Interviewer: The target is a CBS domain-containing protein from Halobacteria.

Target sequence: MTVDQIAREDVVTAPRNEDATAVAERMAEADVGAVVITRDGEPAGIVTDRQIATSVGTNGGIERLDAVDLMTEDPITVGTDAGLFELVQTFSGAGVRRLPVVDGDGDLVGIVSLDDLLVLLANEFADVGEVLEDQSARF

Starting binder sequence: DFIRFVIKLIKSSKKIKKYFEKMLKDPKVKEDPELRRIVKRLIQFLELLLKIAYRVLPEEIANQ

This is the structural model for those sequences.
Amino acid sequence: MTVDQIAREDVVTAPRNEDATAVAERMAEADVGAVVITRDGEPAGIVTDRQIATSVGTNGGIERLDAVDLMTEDPITVGTDAGLFELVQTFSGAGVRRLPVVDGDGDLVGIVSLDDLLVLLANEFADVGEVLEDQSARF
Amino acid sequence: DFIRFVIKLIKSSKKIKKYFEKMLKDPKVKEDPELRRIVKRLIQFLELLLKIAYRVLPEEIANQ
């Protein structure tokens, strides 16, 4: 299993100079929790629903902000050929809920959600655990 | 829902990890450096996965 098998290719994006309100609107319209900010097709940042909510509490909202003002710069990414172990290591080390996926040229081609990954693994590992538990009880 | 799946994942990952830890104690595994390395790497993977799974649980559930 490689990351391209679990990544979503329909990534919601916005340019760096987009109004933060427009970013929030894209997020709501697409029903996603994150928007990837791009420059020349590459990920430059990520804006999350948490950052929007936090801005309401600190700045009186997002009306005066651009994507670049709100985003986390230089997000950690994974390549399309990354395996499951690398993906779990990256999520564990970065402490993030989403990873942009890039191709060999660094172009954004997808996004991986930690939540979707954990659901997938929960289903797969339930069957494996039952088989191994039965084998361990052989005596 | 998502929390139910995470709890399921924790239970399954612990079972699988126990199996591999038991496997490391088998003399045939101890005598095979390549197999021992692979099994240890699988245990490391499960430890990382469990760390992530506990991190995403609500605090009141994780402390049970």
């Amino acid at each position: 299993m490689t990351v391209d098998q679990i990544a979503r290719e329909d990534v919601v994006t916005a340019p760096r100079n987009e109004d933060a309100t427009a970013v929030a609107e894209r997020m709501a319209e697409a029903d996603v929790g994150a928007v990837v900010i791009t420059r020349d097709g590459e990920p430059a940042g990520i804006v999350t629903d948490r950052q929007i909510a936090t801005s309401v509490g600190t700045n009186g909202g997002i009306e005066r902000l651009d994507a670049v003002d709100l985003m986390t710069e230089d997000p950690i990414t994974v390549g399309t050929d990354a395996g499951l172990f690398e993906l779990v290591q990256t999520f564990s080390g970065a402490g993030v809920r989403r990873l942009p996926v890039v191709d060999g040229d660094g172009d954004l081609v997808g996004i991986v959600s930690l939540d979707d990954l954990l659901v997938l693994l929960a289903n797969e590992f339930a069957d494996v655990g039952e088989v191994l538990e039965d084998q361990s009880a052989r005596f | 829902d998502f929390i139910r799946f995470v709890i399921k994942l924790i239970k399954s990952s612990k079972k699988i990890k126990k199996y591999f830890e038991k496997m490391l104690k088998d003399p045939k595994v101890k005598e095979d450096p390549e197999l021992r390395r692979i099994v240890k790497r699988l245990i490391q993977f499960l430890e990382l996965l469990l760390k992530i799974a506990y991190r995403v649980l609500p605090e009141e559930i994780a402390n049970q």

Designer: The structures and binding effects here, however plausible, are computed rather than measured.

Interviewer: The first trial makes F2E and L49N in the binder. F2 rests on the target's D115, L118 and V119, and L49 on its L121 and F125. True or false: the pair is predicted to favor binding.

Designer: False; it is predicted to disfavor binding heavily, and no reliable complex emerges. Both substitutions put polar groups against largely greasy surfaces, and E2 may also repel the target's D115, but their effects can't be separated.

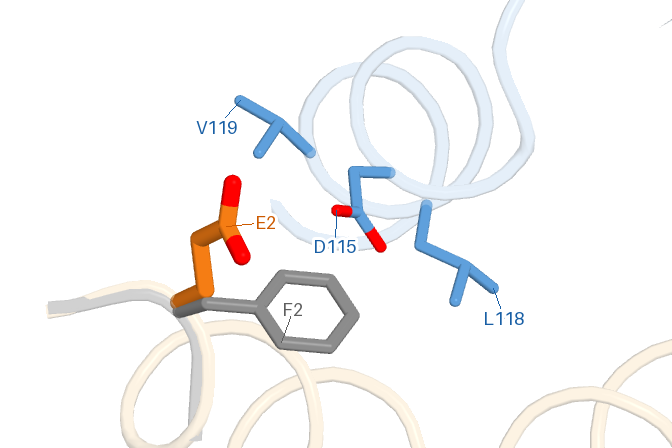
F2E beside the target's D115, L118 and V119, with the old side chain gray, the new one orange and target residues blue. These views use one predicted model apiece and draw its polar contacts as dashes; only those that persist from model to model count as bonds in the text.

Interviewer: The binder's I16 touches the target's F125, V128, G129 and L132. If it carried I16W, would predicted binding get stronger?

Designer: No, it would weaken sharply, with no convincing placement on the target. Tryptophan is hydrophobic too, but its double ring is probably too bulky for this spot.

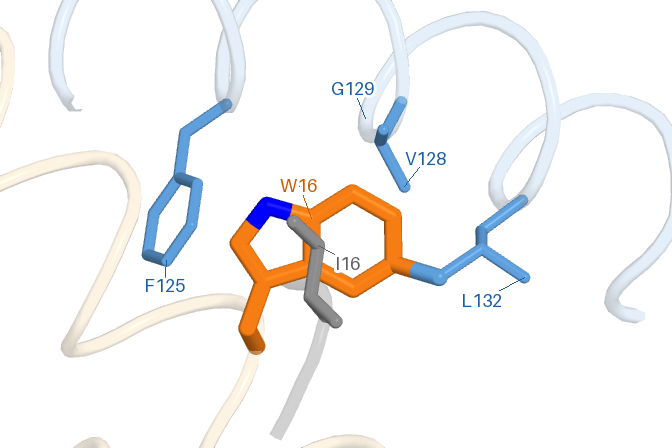
I16W with the target's F125, V128, G129 and L132.

Interviewer: The binder's F5 lies against the target's V119, A122 and N123. Is F5T likely to harm binding?

Designer: No, it is predicted to help, and this becomes the current lead. T5 touches only V119. Elsewhere, the binder's V56 reaches the target's L114, while its F2, I16 and I52 lose the target's L118, G129 and V88, respectively. A smaller residue may let the helices settle differently, though the contacts alone don't explain the gain.

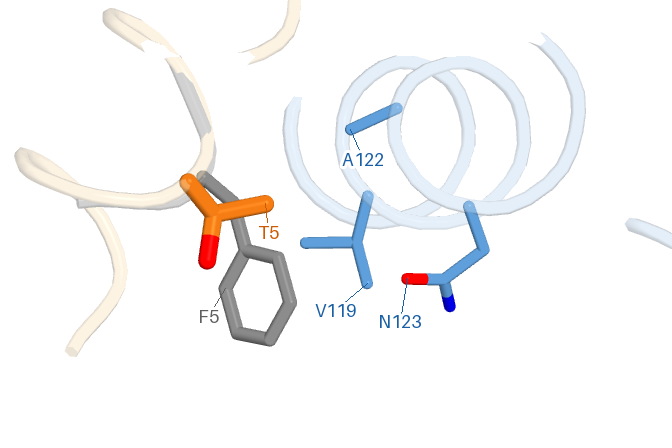
F5T with the target's V119, A122 and N123.

Interviewer: On the binder's third helix, L48 meets the target's Q89 and S92, and V56 its R97, L114 and L118. Does modelled binding survive L48Y with V56W intact?

Designer: No, it weakens greatly, and the binder finds no dependable position. Two large aromatic rings plausibly crowd this helix away from the target, though either could be responsible.

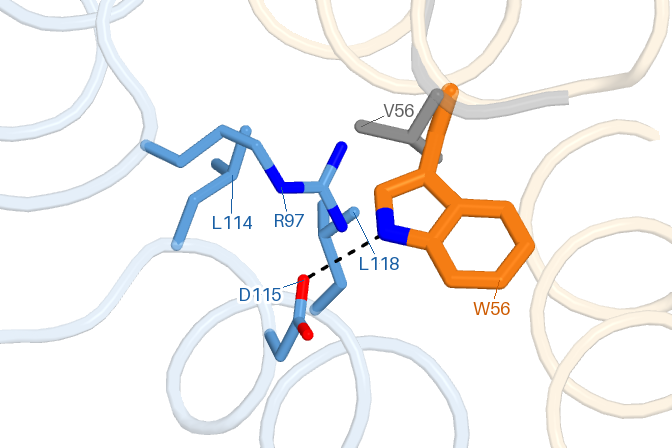
V56W with the target's R97, L114, D115 and L118.

Interviewer: Take I16E with I52L. The binder's I16 now contacts the target's F125, V128 and L132, and I52 its F91, S92, L114 and L118. Which is predicted to bind more strongly, this variant or the current lead?

Designer: The current lead. E16 loses F125, and L52 trades L118 for V88. The binder's S12 and L46 also leave the target's F125, and its R41 leaves F85. A charge on a hydrophobic patch is a likely cost, but the reshaped side chain at 52 may contribute.

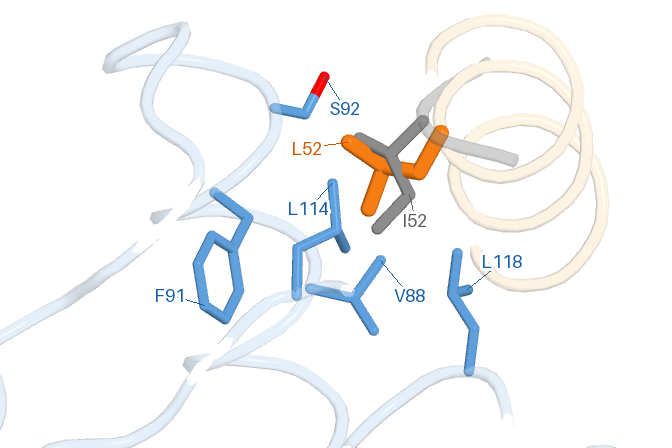
I52L with the target's V88, F91, S92, L114 and L118.

Interviewer: The binder's L9 nestles among the target's L118, L121, A122 and F125, while K22 only grazes its S136. True or false: L9E with K22R should favor binding.

Designer: False; predicted binding falls steeply, leaving no trustworthy complex. I suspect L9E, since burying a carboxylate among nonpolar side chains is costly and K22R is a mild, peripheral change.

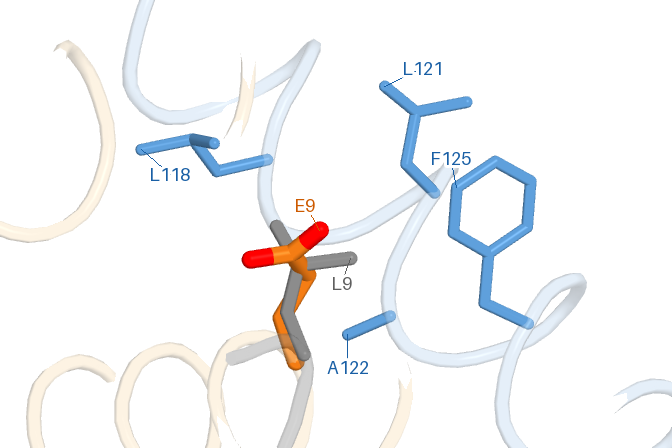
L9E with the target's L118, L121, A122 and F125.

Interviewer: The binder's T5 touches the target's V119, and Q44 its F85. With T5E and Q44K, would predicted binding get stronger?

Designer: No, it would stay about the same, so neither is kept. E5 still touches V119, while K44 has no lasting contact. The binder's K8 gains a hydrogen bond to the target's N123, among other small shifts. Both positions probably lie near the rim, where charges can stay in water.

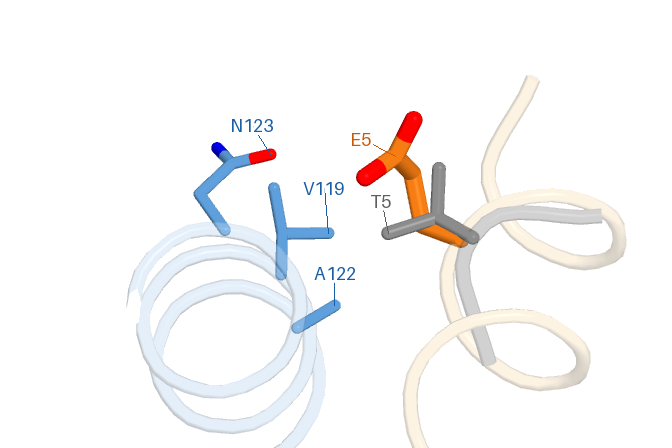
T5E with the target's V119, A122 and N123.

Interviewer: Now I16E comes with L48V. The binder's I16 sits on the target's F125, V128 and L132, and L48 on its Q89 and S92. Is that likely to be harmful?

Designer: Yes, the prediction is weaker binding. E16 holds only F125, and V48 touches the target's V88 instead of its former partners. Both variants carrying I16E decline, which suggests glutamate suits this patch poorly, though neither tests it alone.

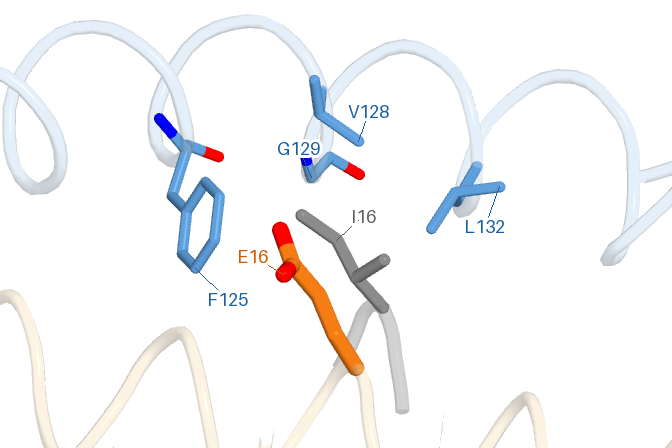
I16E with the target's F125, V128, G129 and L132.

Interviewer: Does computed binding survive L9M, replacing the binder leucine that contacts the target's L118, L121, A122 and F125?

Designer: No, it drops drastically, and no bound arrangement is credible. Methionine is similarly sized and nonpolar, but unbranched and more flexible. The site seems to need leucine's shape as well as its greasiness.

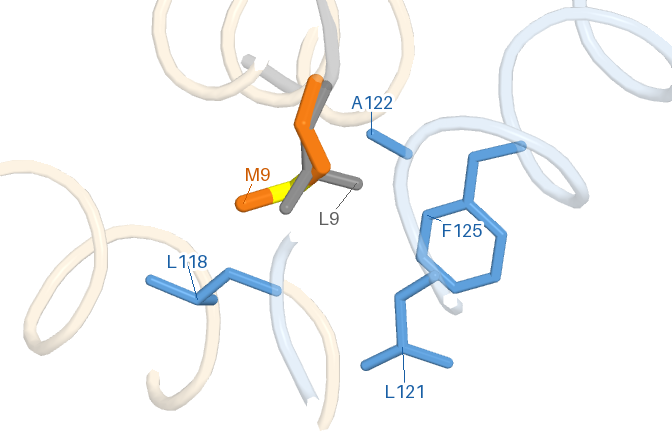
L9M with the target's L118, L121, A122 and F125.

Interviewer: Consider L9Y with K22R, where the binder's L9 fills that same site and K22 just brushes the target's S136. How does predicted binding rank against the current lead?

Designer: The current lead is far stronger, and the variant can't be placed with confidence. K22R isn't isolated, but a tight fit around leucine would account for the results with glutamate, methionine and now bulky tyrosine.

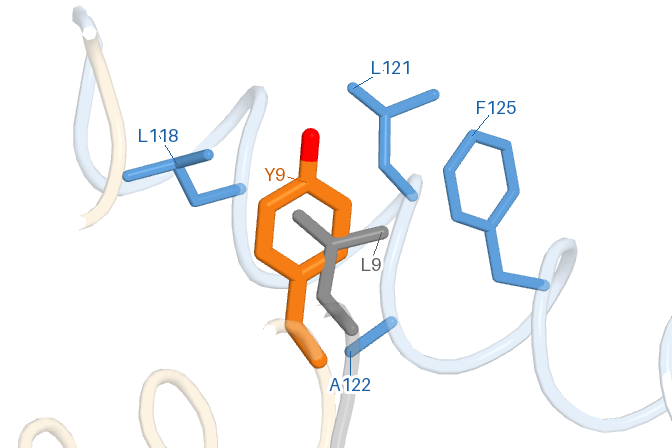
L9Y with the target's L118, L121, A122 and F125.

Interviewer: In the current lead, F2 leans on the target's D115 and V119. True or false: F2K would favor binding in the model.

Designer: False; it would strongly disfavor it, with no well-defined complex. Lysine could in principle pair with D115, but that apparently can't replace the ring's broad nonpolar surface.

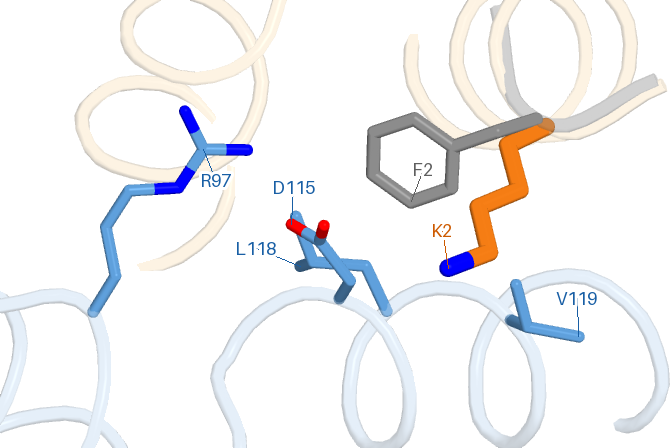
F2K with the target's R97, D115, L118 and V119.

Interviewer: The binder's D1 has no stable contact, and S12 touches the target's F125. With D1S and S12N, would predicted binding get stronger?

Designer: Yes, much stronger, making this the current lead. S1 stays free of the target and N12 still touches F125. The binder's F2 regains the target's L118, I52 regains its V88, and E59 forms a salt bridge with its R97, though V56 loses L114. That suggests better seating overall, but the local contacts don't show why, or which substitution matters.

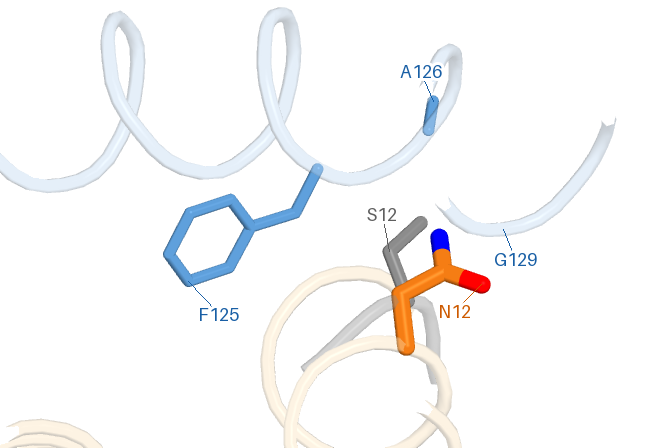
S12N with the target's F125, A126 and G129.

Interviewer: The binder's L48 now lies on the target's F85 and Q89. Is L48M likely to hurt binding?

Designer: No, it is predicted to be neutral, and leucine stays. M48 adds the target's V88 and S92, while the binder's R55 slips off the target's G95. This position seems to have room for a flexible chain, but touching more residues brings no evident benefit.

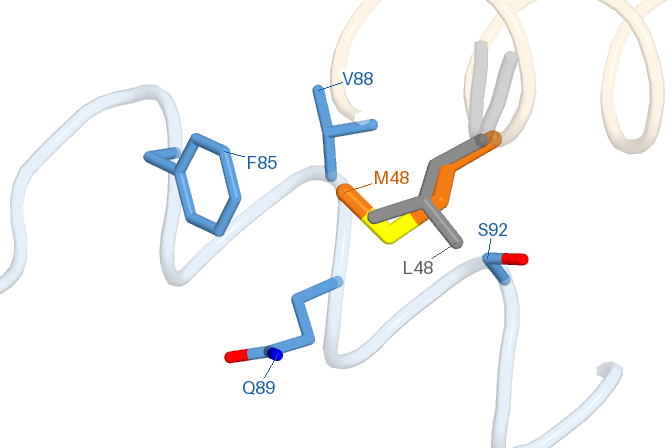
L48M with the target's F85, V88, Q89 and S92.

Interviewer: Its neighbor in the binder, L49, presses on the target's L121 and F125. Does predicted binding survive L49E intact?

Designer: No, it weakens severely. E49 keeps L121 but loses F125. The binder's I52 leaves the target's V88, and its E59 and E60 lose their salt bridges to the target's R97. A charge in this hydrophobic core probably unsettles the rest of the helix.

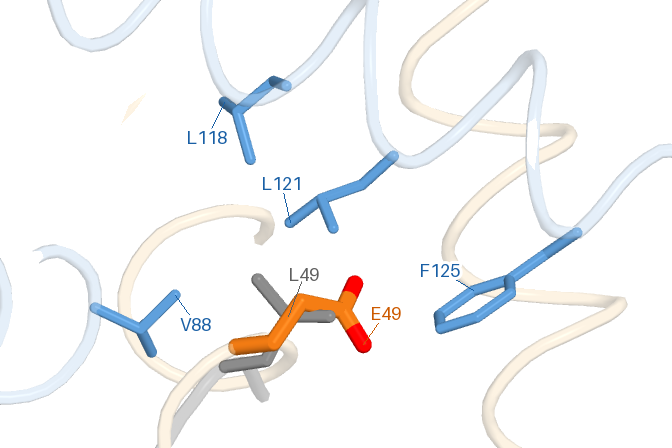
L49E with the target's V88, L118, L121 and F125.

Interviewer: The binder's F2 covers the target's D115, L118 and V119, and I16 its F125, V128 and L132. Rank F2L with I16L against the current lead for predicted binding.

Designer: The current lead comes out stronger. L2 retains only D115, L16 loses F125, and the binder's I52 loses the target's L118. Both replacements are hydrophobic, so size and shape probably matter, though I can't divide the loss between them.

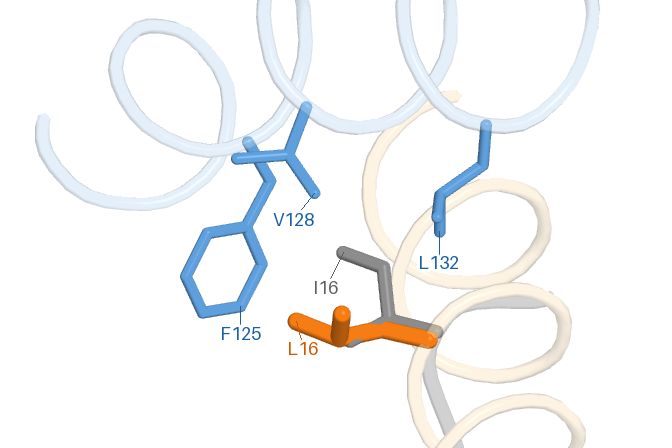
I16L with the target's F125, V128 and L132.

Interviewer: The binder's K15 makes a salt bridge with the target's E133, and P58 has no persistent contact. True or false: K15I with P58A is expected to favor binding.

Designer: True, and both go into the current lead. I15 gives up the salt bridge and lies against the target's L132 and E133, while A58 stays clear. The binder's V56 regains the target's L114, and I52 loses L118. Isoleucine may extend the hydrophobic contact, and alanine may steady the third helix better than proline; either could explain the gain.

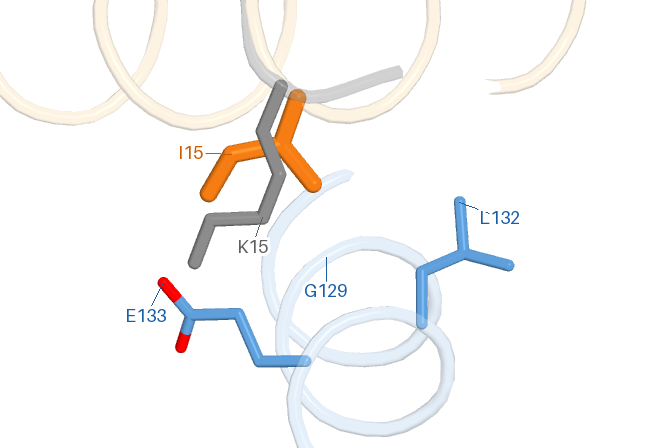
K15I with the target's G129, L132 and E133.

Interviewer: The binder's F2 now touches the target's D115 and V119, and I15 its L132 and E133. With F2R and I15R, would modelled binding get stronger?

Designer: No, it would be far weaker. R2 and R15 form salt bridges with D115 and E133, but lose V119 and L132, and R2 sits near the target's positively charged R97. The binder's Y19, M23 and D26 also reach the target's F139. Exposed ion pairs seem poor compensation for lost nonpolar packing.

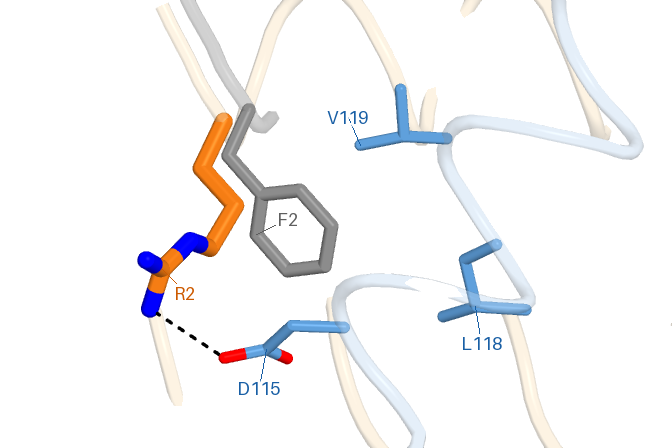
F2R with the target's D115, L118 and V119.

Interviewer: The binder's L49 contacts the target's L121 and F125, while E60 pairs with its R97 and lies near its like-charged D115. Is L49D with E60K likely to be harmful?

Designer: Yes, predicted binding is much worse. D49 loses F125, and K60 pairs with D115 but now faces R97's like charge. The binder gains a salt bridge from K11 to the target's E133, but R55 loses its hydrogen bond to the target's S92 backbone. L49D is the likelier cause, given L49E alone, though E60K may contribute.

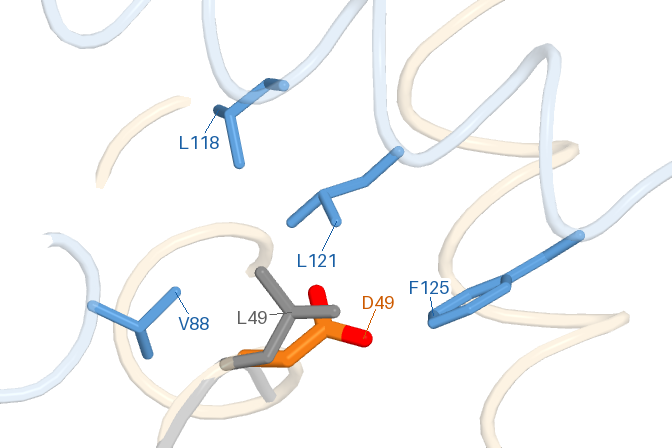
L49D with the target's V88, L118, L121 and F125.

Interviewer: Which design is best overall?

Designer: The one carrying D1S, F5T, S12N, K15I and P58A. It has a confidently modelled interface and is predicted to bind far better than the start.

Final binder sequence: SFIRTVIKLIKNSKIIKKYFEKMLKDPKVKEDPELRRIVKRLIQFLELLLKIAYRVLAEEIANQ

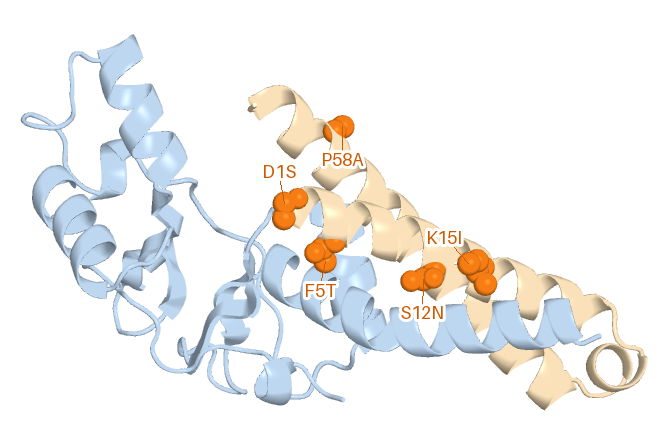
The whole final complex, with the target pale blue, the binder pale orange and side chains that differ from the start as orange spheres.

Interviewer: What does this target want from a binder?

Designer: The predictions favor closely fitted hydrophobic side chains on the binder's first and third helices. That means leucine at 9 and 49 against the target's L121 and F125, phenylalanine at 2 over its D115 and V119, and isoleucine at 16 against its F125, V128 and L132. The binder's F45, I52 and V56 continue that surface, though none is tested alone.

Around the rim, they favor threonine over phenylalanine at binder position 5, and methionine is tolerated at 48. Serine at 1 with asparagine at 12, and isoleucine at 15 with alanine at 58, are supported only as pairs. The binder's R55 hydrogen-bonds to the target's backbone at F91 and S92, and its E59 and E60 pair with the target's R97.

The predictions argue against charged or polar residues at binder positions 2, 9, 16 and 49, large rings at 9 and 16, and giving up core packing for a salt bridge. At position 9, even methionine appears to be too great a change.